Side-chain substitutions in a nanobody designed against a Prevotella DUF4136 protein

The site considered here, on a DUF4136 domain-containing protein from Prevotella, poses a problem of mixed chemistry. Lysines and arginines on its helices lie close to nonpolar side chains on its strands and loops, so a binder must accommodate charge and hydrophobic surface together. All structures and outcomes below are computed, with binding effects predicted by assessing modelled interfaces rather than measured.

The target sequence, possibly one domain of the protein, is: MRFLKLMLIAILMVGFASSANAKGYQPAKLYMFGFAASFNDSTVFFTDIQEVNAYVKNDRNHFLADRSVYSYQLRSYLQTTGRSLHPTCVTMYATTRKEAEKKYARLKKKYMPILKGKAKGTNRYFIETIPVSEFTYTVSEPVEQEETQPSR

The starting nanobody is: QVQLQESGGGLVQAGGSLTLSCAVSGLISSIALMGWFRQAPGKEREFVAAINWSDGSTYYTDSVKGRFTISRDNAKNTVFLQMNSLKPEDTAVYYCAAALDDFDNPSVFKNLYDYWGQGTQVTVSS

Predicted structure:
């Protein structure tokens, strides 16, 4: 009985991973971070860059599967911790840490004050960083999608 | 890097149609998302439409749904905005934009677009 249960668990884990890959998704280690802002709020949020063993579409572009699910996780965190009531969140990622850091720095620069002009009501944002110790993504395992239901 | 040039703007009567084009040149293989924005005098630049370069998913602001269609021709590296049933409130300078990163809220964050065209005027007379 114990011996058979261990074999079933191993078979399920192997079959589950094979099924995801066979359905047009493949596992990929991504370097992921979130960005969030709200209408009429000058505070914007950046998470730290995290390693996520996620899934990408099994095509030439390898786009992140279930990207909106990761964005919802950040939205839920900001709402439940009281940091933002109605944030709009995006998920950014790359296949290497170096590329993720470049994307992070480029986006963050767009929200930094203009030092020479002393930010007189234009580009006036307050950046809050959310460390990985406070927010960590949970991997989303994609399910097969029919052609008739488009994502955003 | 990436250069964008709009064309096809002009004067049109209400109810009419126009097609805007955006010619894309430079490092085209790095583009993940293309969008159209518009700016009326004295207003902030607002989102109109976007197309994901890889899977062709499209996004529209509510006021243009059913009237405007964004499309692409990868062979010519061109993005189009077909504008039908034009209204005077569609009068604006229209800008093409490109993002090097795909993102799941293309309508909200104009700051996530990395390159912009010079704009083309669309004027809809009543």
């Amino acid at each position: 009985m114990r011996f058979l249960k261990l074999m079933l668990i191993a078979i399920l884990m192997v079959g589950f991973a094979s099924s995801a890959n066979a359905k047009g998704y493949q596992p990929a280690k991504l370097y992921m971070f979130g960005f969030a802002a709200s209408f009429n709020d000058s505070t914007v949020f950046f998470t730290d860059i995290q390693e996520v063993n996620a899934y990408v579409k099994n095509d030439r572009n390898h786009f992140l599967a279930d990207r909106s699910v990761y964005s919802y996780q950040l939205r839920s965190y900001l709402q439940t911790t009281g940091r933002s009531l109605h944030p709009t969140c995006v998920t950014m990622y790359a296949t290497t840490r170096k590329e993720a850091e470049k994307k992070y720095a480029r986006l963050k620069k767009k929200y930094m004050p203009i030092l020479k002009g002393k930010a007189k009501g234009t580009n006036r944002y307050f950046i809050e960083t959310i460390p990985v110790s406070e927010f960590t993504y949970t991997v989303s395992e994609p399910v097969e999608q029919e052609e008739t239901q488009p994502s955003r | 890097q990436v250069q964008l040039q709009e064309s096809g703007g002009g004067l049109v009567q209400a109810g009419g149609s126009l097609t805007l084009s955006c010619a894309v040149s430079g490092l085209i293989s790095s583009i993940a998302l293309m969008g159209w924005f518009r700016q009326a005098p004295g207003k902030e630049r607002e989102f109109v439409a976007a197309i994901n370069w890889s899977d062709g998913s499209t996004y529209y602001t509510d006021s243009v749904k059913g009237r405007f269609t964004i499309s692409r021709d990868n062979a010519k590296n061109t993005v189009f905005l077909q504008m039908n049933s034009l209204k005077p409130e569609d009068t604006a300078v229209y800008y093409c934009a490109a993002a090097l990163d795909d993102f799941d809220n293309p309508s909200v964050f104009k700051n996530l677009y990395d390159y912009w065209g010079q704009g083309t005027q669309v004027t809809v007379s009543s």

Numbering runs sequentially along each chain and follows no antibody scheme. The starting design engages the target mainly through its CDR3 loop, with a small contribution from CDR2. Every substitution is in the binder, and each variant is compared with its parent, the best design up to that point.

1. Asp101Arg replaces a CDR3 aspartate that packs against target Met92 and Lys103 and forms salt bridges with target Lys103 and Arg106. The variant is predicted to perform far worse than the parent. No reliable binding pose emerges, probably because charge reversal turns attraction to these basic residues into repulsion.

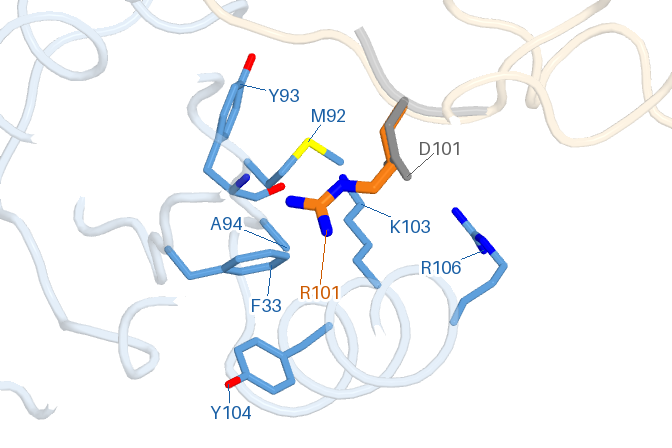
Asp101Arg laid onto the parent's pose near target Met92, Lys103 and Arg106, with the old side chain in gray, the new one in orange and target residues in blue. Only one of the repeated predictions is pictured each time, with dashes for its possible hydrogen bonds; the text follows the consensus of the predictions, so the two can differ.

2. Asn52Asp/Tyr59Asp alters CDR2 residues that only graze target Phe63 and Arg152, respectively. Predicted affinity worsens, and the complex cannot be modelled with confidence. Such marginal contacts do not explain the loss, and neither substitution can be singled out.

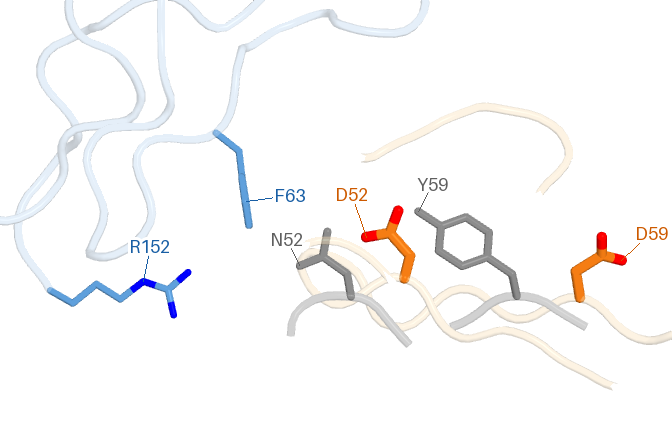
Asn52Asp/Tyr59Asp with target Phe63 and Arg152.

3. Phe103Asp changes a CDR3 ring that lightly touches target Arg67, Val90 and Met92. With it introduced, computed affinity falls sharply. The variant has no dependable pose. Despite the nearby arginine, a carboxylate may be costly to strip of water beside valine and methionine.

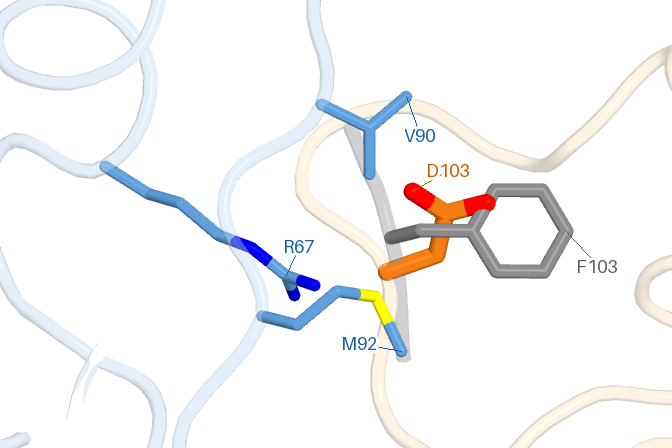
Phe103Asp with target Arg67, Val90 and Met92.

4. Trp53Leu shrinks a CDR2 residue that has no persistent contact with the target. The variant performs on par with the parent in the prediction, and is not retained. Leucine likewise makes no lasting contact, which suggests that the ring contributes little. The pose does shift, separating binder Asp101 from target Arg106 and binder Val108 from target Thr88.

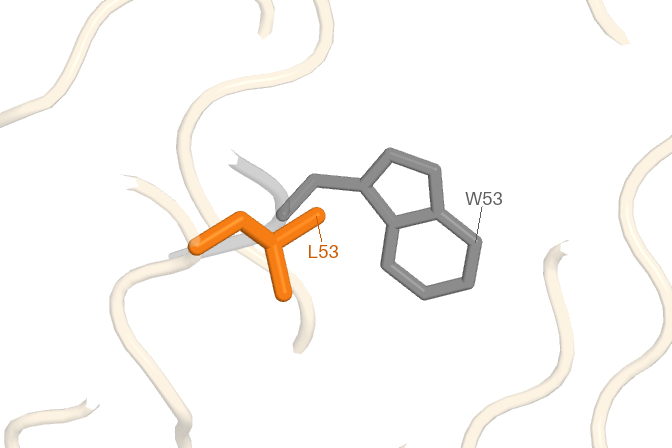
Trp53Leu, with no target residue near enough to be drawn.

5. Phe103Glu places a longer acid where the ring brushes target Arg67, Val90 and Met92. Modelled affinity worsens greatly, again without a credible pose. Since extra reach does not help, the likely difficulty is negative charge in a largely nonpolar setting.

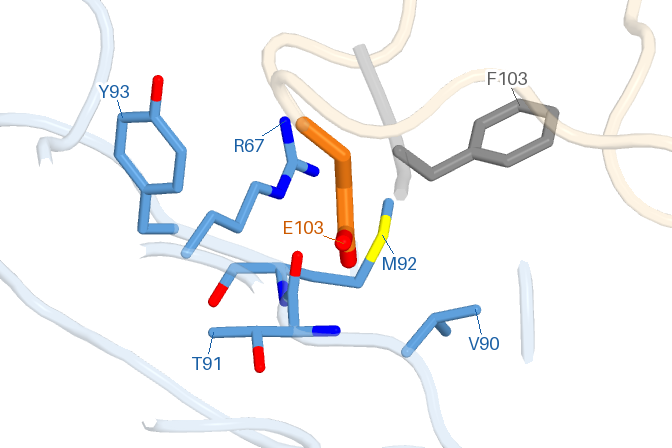
Phe103Glu laid onto the parent's pose near target Arg67, Val90 and Met92.

6. Leu112Tyr/Tyr113Val alters neighbours in CDR3: the leucine rests against target Val90 and Leu107, and the tyrosine's backbone hydrogen-bonds to target Lys110. With the pair introduced, predicted affinity falls, and the binder's placement becomes uncertain. Tyrosine may crowd the leucine's niche, or the branched valine may disturb the backbone, but these effects cannot be separated.

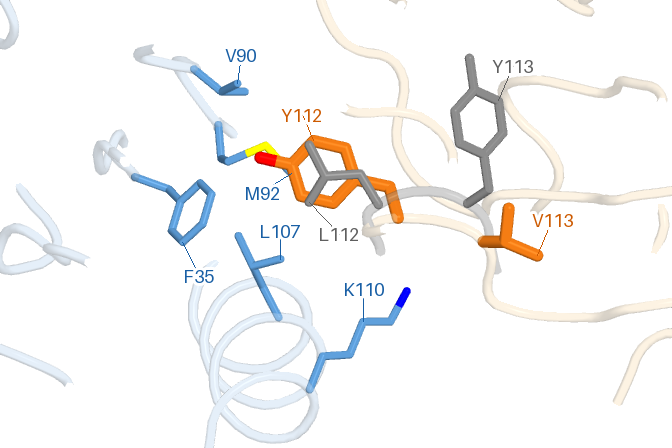
Leu112Tyr/Tyr113Val with target Phe35, Val90, Leu107 and Lys110.

7. Leu100His replaces a CDR3 residue in faint contact with target Arg106. The variant is expected to perform about as well as the parent, which stays in place. Histidine packs against that arginine, binder Asp55 settles against target Phe63, and binder Asp104 forms a salt bridge with target Arg67. The position seems to tolerate a modest ring, although the added contacts bring no clear benefit.

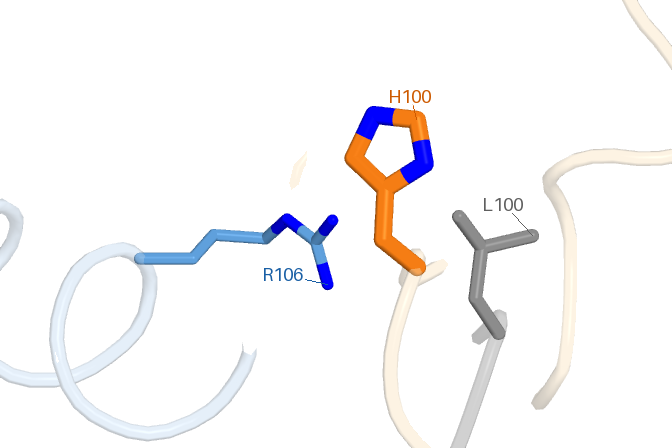
Leu100His with target Arg106.

8. Leu100Trp puts a much larger ring in place of the same leucine, at the edge of target Arg106. Computed affinity worsens, and no convincing pose is found. Tryptophan can stack well on arginine, but here it is plausibly too bulky for a space that accepts leucine or histidine.

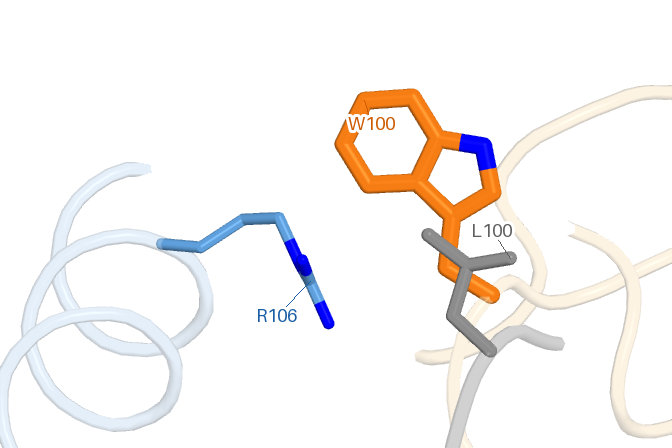
Leu100Trp with target Arg106.

9. Asn111Lys changes a CDR3 residue that packs against target Tyr111 and hydrogen-bonds through its backbone to target Lys110. With this substitution, predicted affinity rises, and the variant becomes the parent. Lysine keeps those contacts, adds a hydrogen bond to the backbone of target Lys110, and packs against target Lys110 and Tyr125. Its long chain probably suits the aromatic surfaces while carrying a hydrogen-bond donor to the backbone. Elsewhere, binder Asp55 meets target Phe63, and binder Asp104 gains a salt bridge to target Arg67 and packing against target Val90.

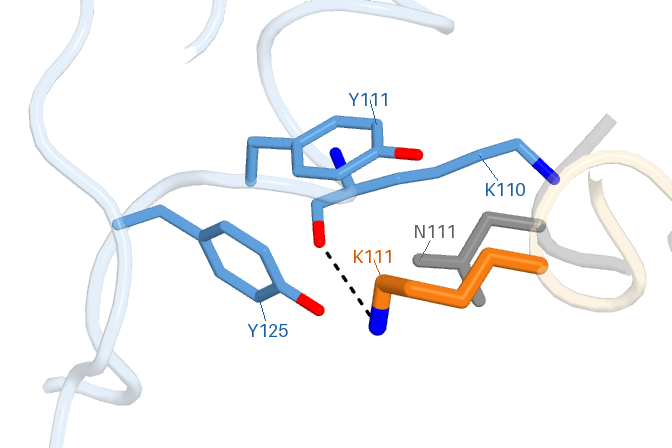
Asn111Lys with target Lys110, Tyr111 and Tyr125.

10. Asp101Pro removes the aspartate that lies against target Met92 and pairs with target Lys103 and Arg106. The variant is predicted to perform far worse than the parent, and has no well-defined pose. Proline may strain the loop, but loss of the carboxylate is the simplest explanation shared with Asp101Arg.

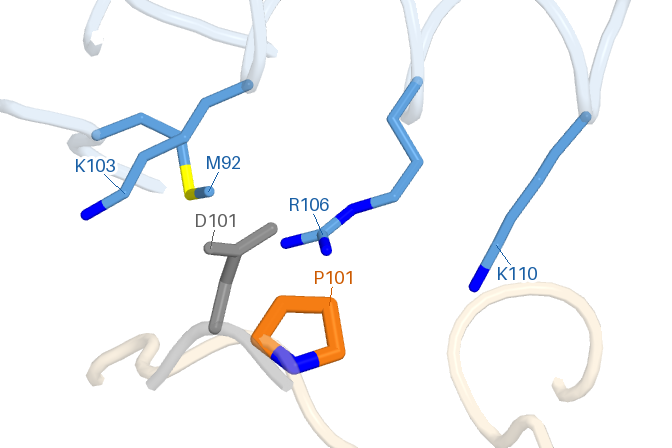
Asp101Pro with target Met92, Lys103, Arg106 and Lys110.

11. Asp114Glu lengthens a CDR3 acid that, in the current parent, forms a salt bridge with target Lys110. Modelled affinity worsens. Glutamate pairs with target Arg106 instead, and the pose shifts. Binder Leu100 and Asp101 lose their contacts with that arginine, and binder Ala32 replaces Asp55 against target Phe63, while binder Asp102 gains packing on target Arg67. The longer acid may compete with Asp101 for its partner, so reach appears to matter alongside charge.

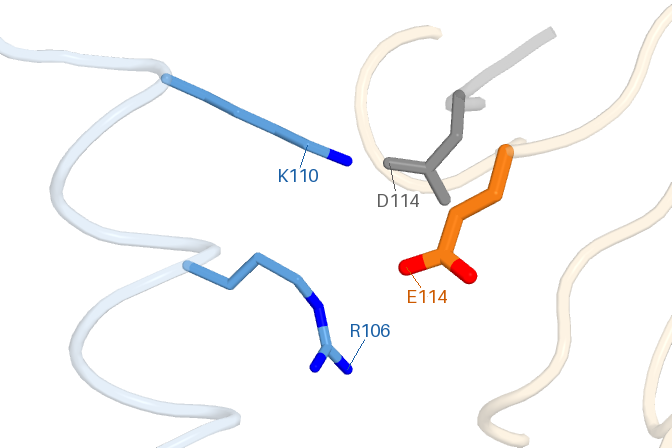
Asp114Glu with target Arg106 and Lys110.

12. Leu100Gly/Lys110Ala truncates the binder's leucine, which now packs against target Arg106, and its own Lys110, which has no stable target contact. With these introduced, expected affinity falls steeply, and no trustworthy pose remains. Lost packing or an altered CDR3 shape could be responsible, but neither substitution is tested alone.

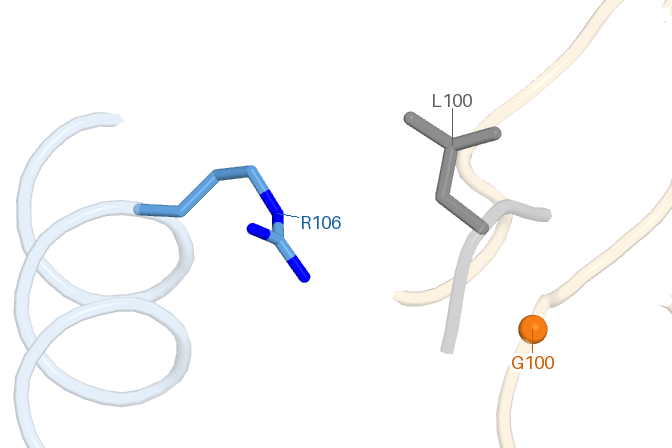
Leu100Gly with target Arg106.

13. Asp55Arg reverses the charge of a CDR2 residue lying against target Phe63. The variant performs much like the parent in the model, and is not carried forward. Arginine packs against the same ring, suggesting that this peripheral contact is largely indifferent to the sign of the charge.

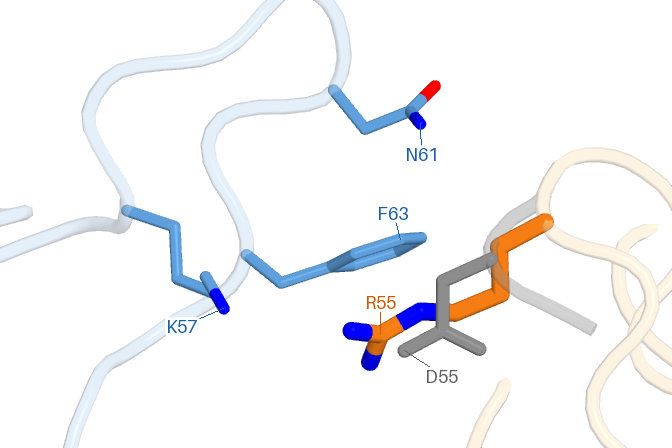
Asp55Arg with target Lys57, Asn61 and Phe63.

14. Pro106Gly replaces a CDR3 proline that makes no sustained contact with the target. Predicted affinity improves greatly, and the variant becomes the parent. Glycine itself only skims target Thr88 and Val90, but binder Phe103 now packs against target Met92 and Leu107, and binder Val108 against target Phe39. Binder Asp101 loses its packing and salt bridge with target Lys103, and binder Asp104 its salt bridge with target Arg67. Releasing the proline's backbone constraint probably lets the loop seat its hydrophobic side chains, outweighing those losses.

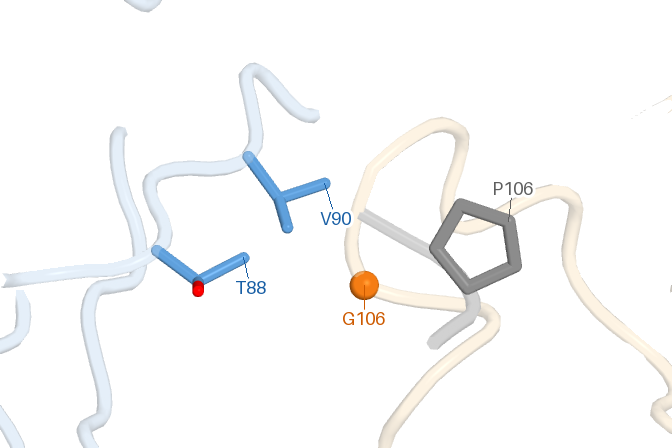
Pro106Gly with target Thr88 and Val90, the old binder laid onto the new pose.

15. Asp55Gly/Ser107Ala removes the CDR2 side chain that rests on target Phe63 and the hydroxyl of a CDR3 serine with no regular target contact. With both introduced, computed affinity rises, and this variant becomes the parent. Glycine merely brushes target Phe63, and alanine stays clear of the target. Binder Asp101 regains packing against target Lys103, while binder Ser54 loosens from target Phe63. The contacts do not readily explain the gain, which cannot be assigned to either substitution.

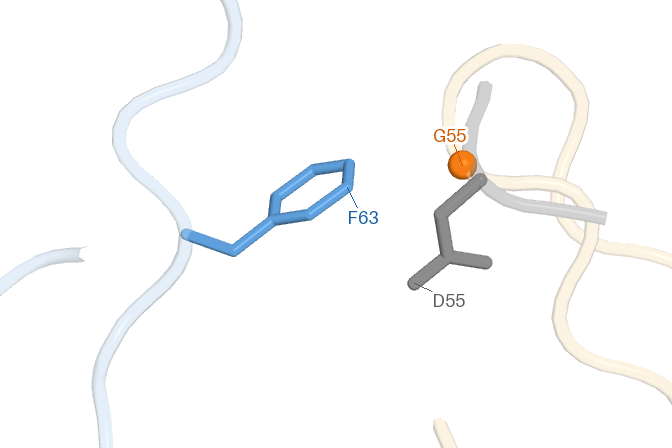
Asp55Gly with target Phe63.

16. Phe103Leu replaces the ring now seated against target Met92 and Leu107. The variant is predicted to perform on par with the parent, which is kept. Leucine only lightly touches target Arg67 and Val90, but binder Asp101 reaches target Leu107, binder Leu100 packs against target Arg106, and binder Phe109 trades target Ser38 for Phe35. Taken with the acidic variants from an earlier parent, this suggests that nonpolar character matters more than aromaticity.

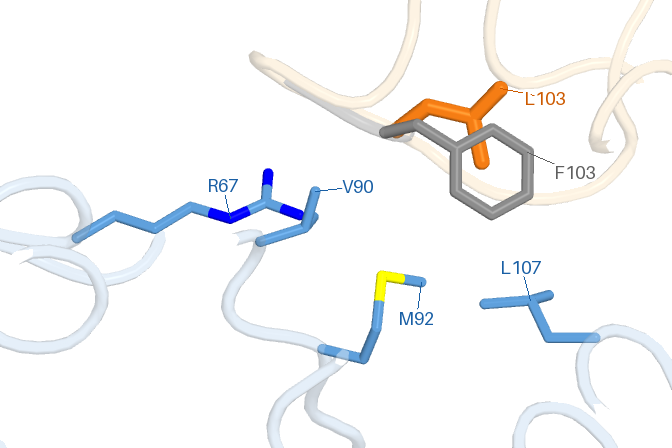
Phe103Leu with target Arg67, Val90, Met92 and Leu107.

17. Ser54Ala removes a hydroxyl from a CDR2 residue at the fringe of target Asn61 and Phe63. Modelled affinity is essentially maintained, and the parent is unchanged. Alanine makes the same slight contacts, so the hydroxyl appears dispensable.

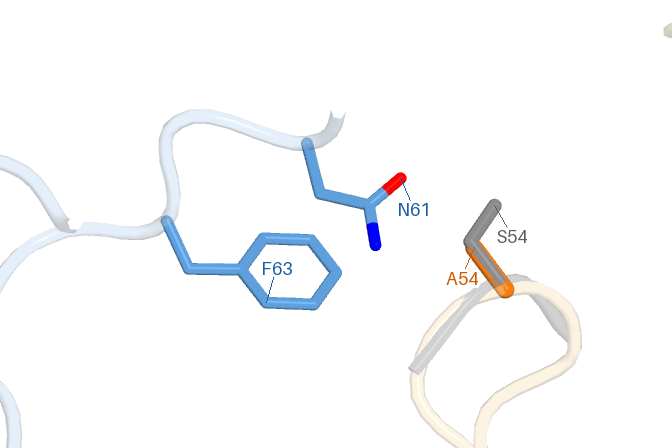
Ser54Ala with target Asn61 and Phe63.

18. Ser54Ile/Asp104Tyr enlarges that serine, beside target Asn61 and Phe63, and a CDR3 aspartate that packs against target Arg67. With the pair introduced, predicted affinity falls. Isoleucine packs against target Phe63, and tyrosine against target Arg67 and Ser68. Lost negative charge near the arginine or added bulk at either position may offset this extra packing, but the cause is unresolved.

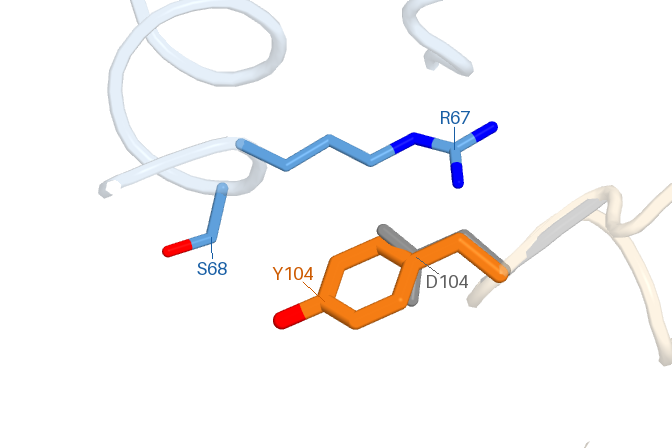
Asp104Tyr with target Arg67 and Ser68.

The best design overall is variant 15, which carries Asp55Gly/Pro106Gly/Ser107Ala/Asn111Lys. It is predicted to bind far better than the starting nanobody, through a confidently modelled interface.

Its sequence is: QVQLQESGGGLVQAGGSLTLSCAVSGLISSIALMGWFRQAPGKEREFVAAINWSGGSTYYTDSVKGRFTISRDNAKNTVFLQMNSLKPEDTAVYYCAAALDDFDNGAVFKKLYDYWGQGTQVTVSS

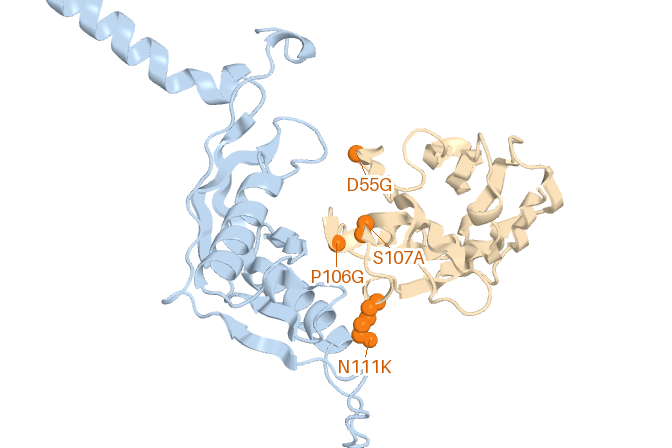
The final complex, with the target in pale blue, the binder in pale orange and side chains that differ from the start as orange spheres.

For this target, the predictions favor a CDR3 that matches acids to the basic helical residues and nonpolar groups to the surface beside them. Binder Asp101 pairs with target Lys103 and Arg106, and the short acid Asp114 with target Lys110. Binder Asp102 and Asp104 engage target Arg67, although Asp102 is never varied and Asp104 never alone. Binder position 103 favors a hydrophobic side chain, with phenylalanine reaching target Met92 and Leu107. Binder Val108 and Phe109, also unvaried, cover the region around target Phe39, and binder Leu112 rests on target Tyr111. Lysine is preferred at binder position 111, against target Tyr111 and Tyr125, and glycine at binder position 106, probably for its backbone freedom.

The predictions argue against losing the acid at binder position 101, introducing one at 103, lengthening the one at 114, or placing tryptophan at 100. CDR2 positions 53 to 55 tolerate the single substitutions tried, but additional contacts alone are no guarantee of higher predicted affinity.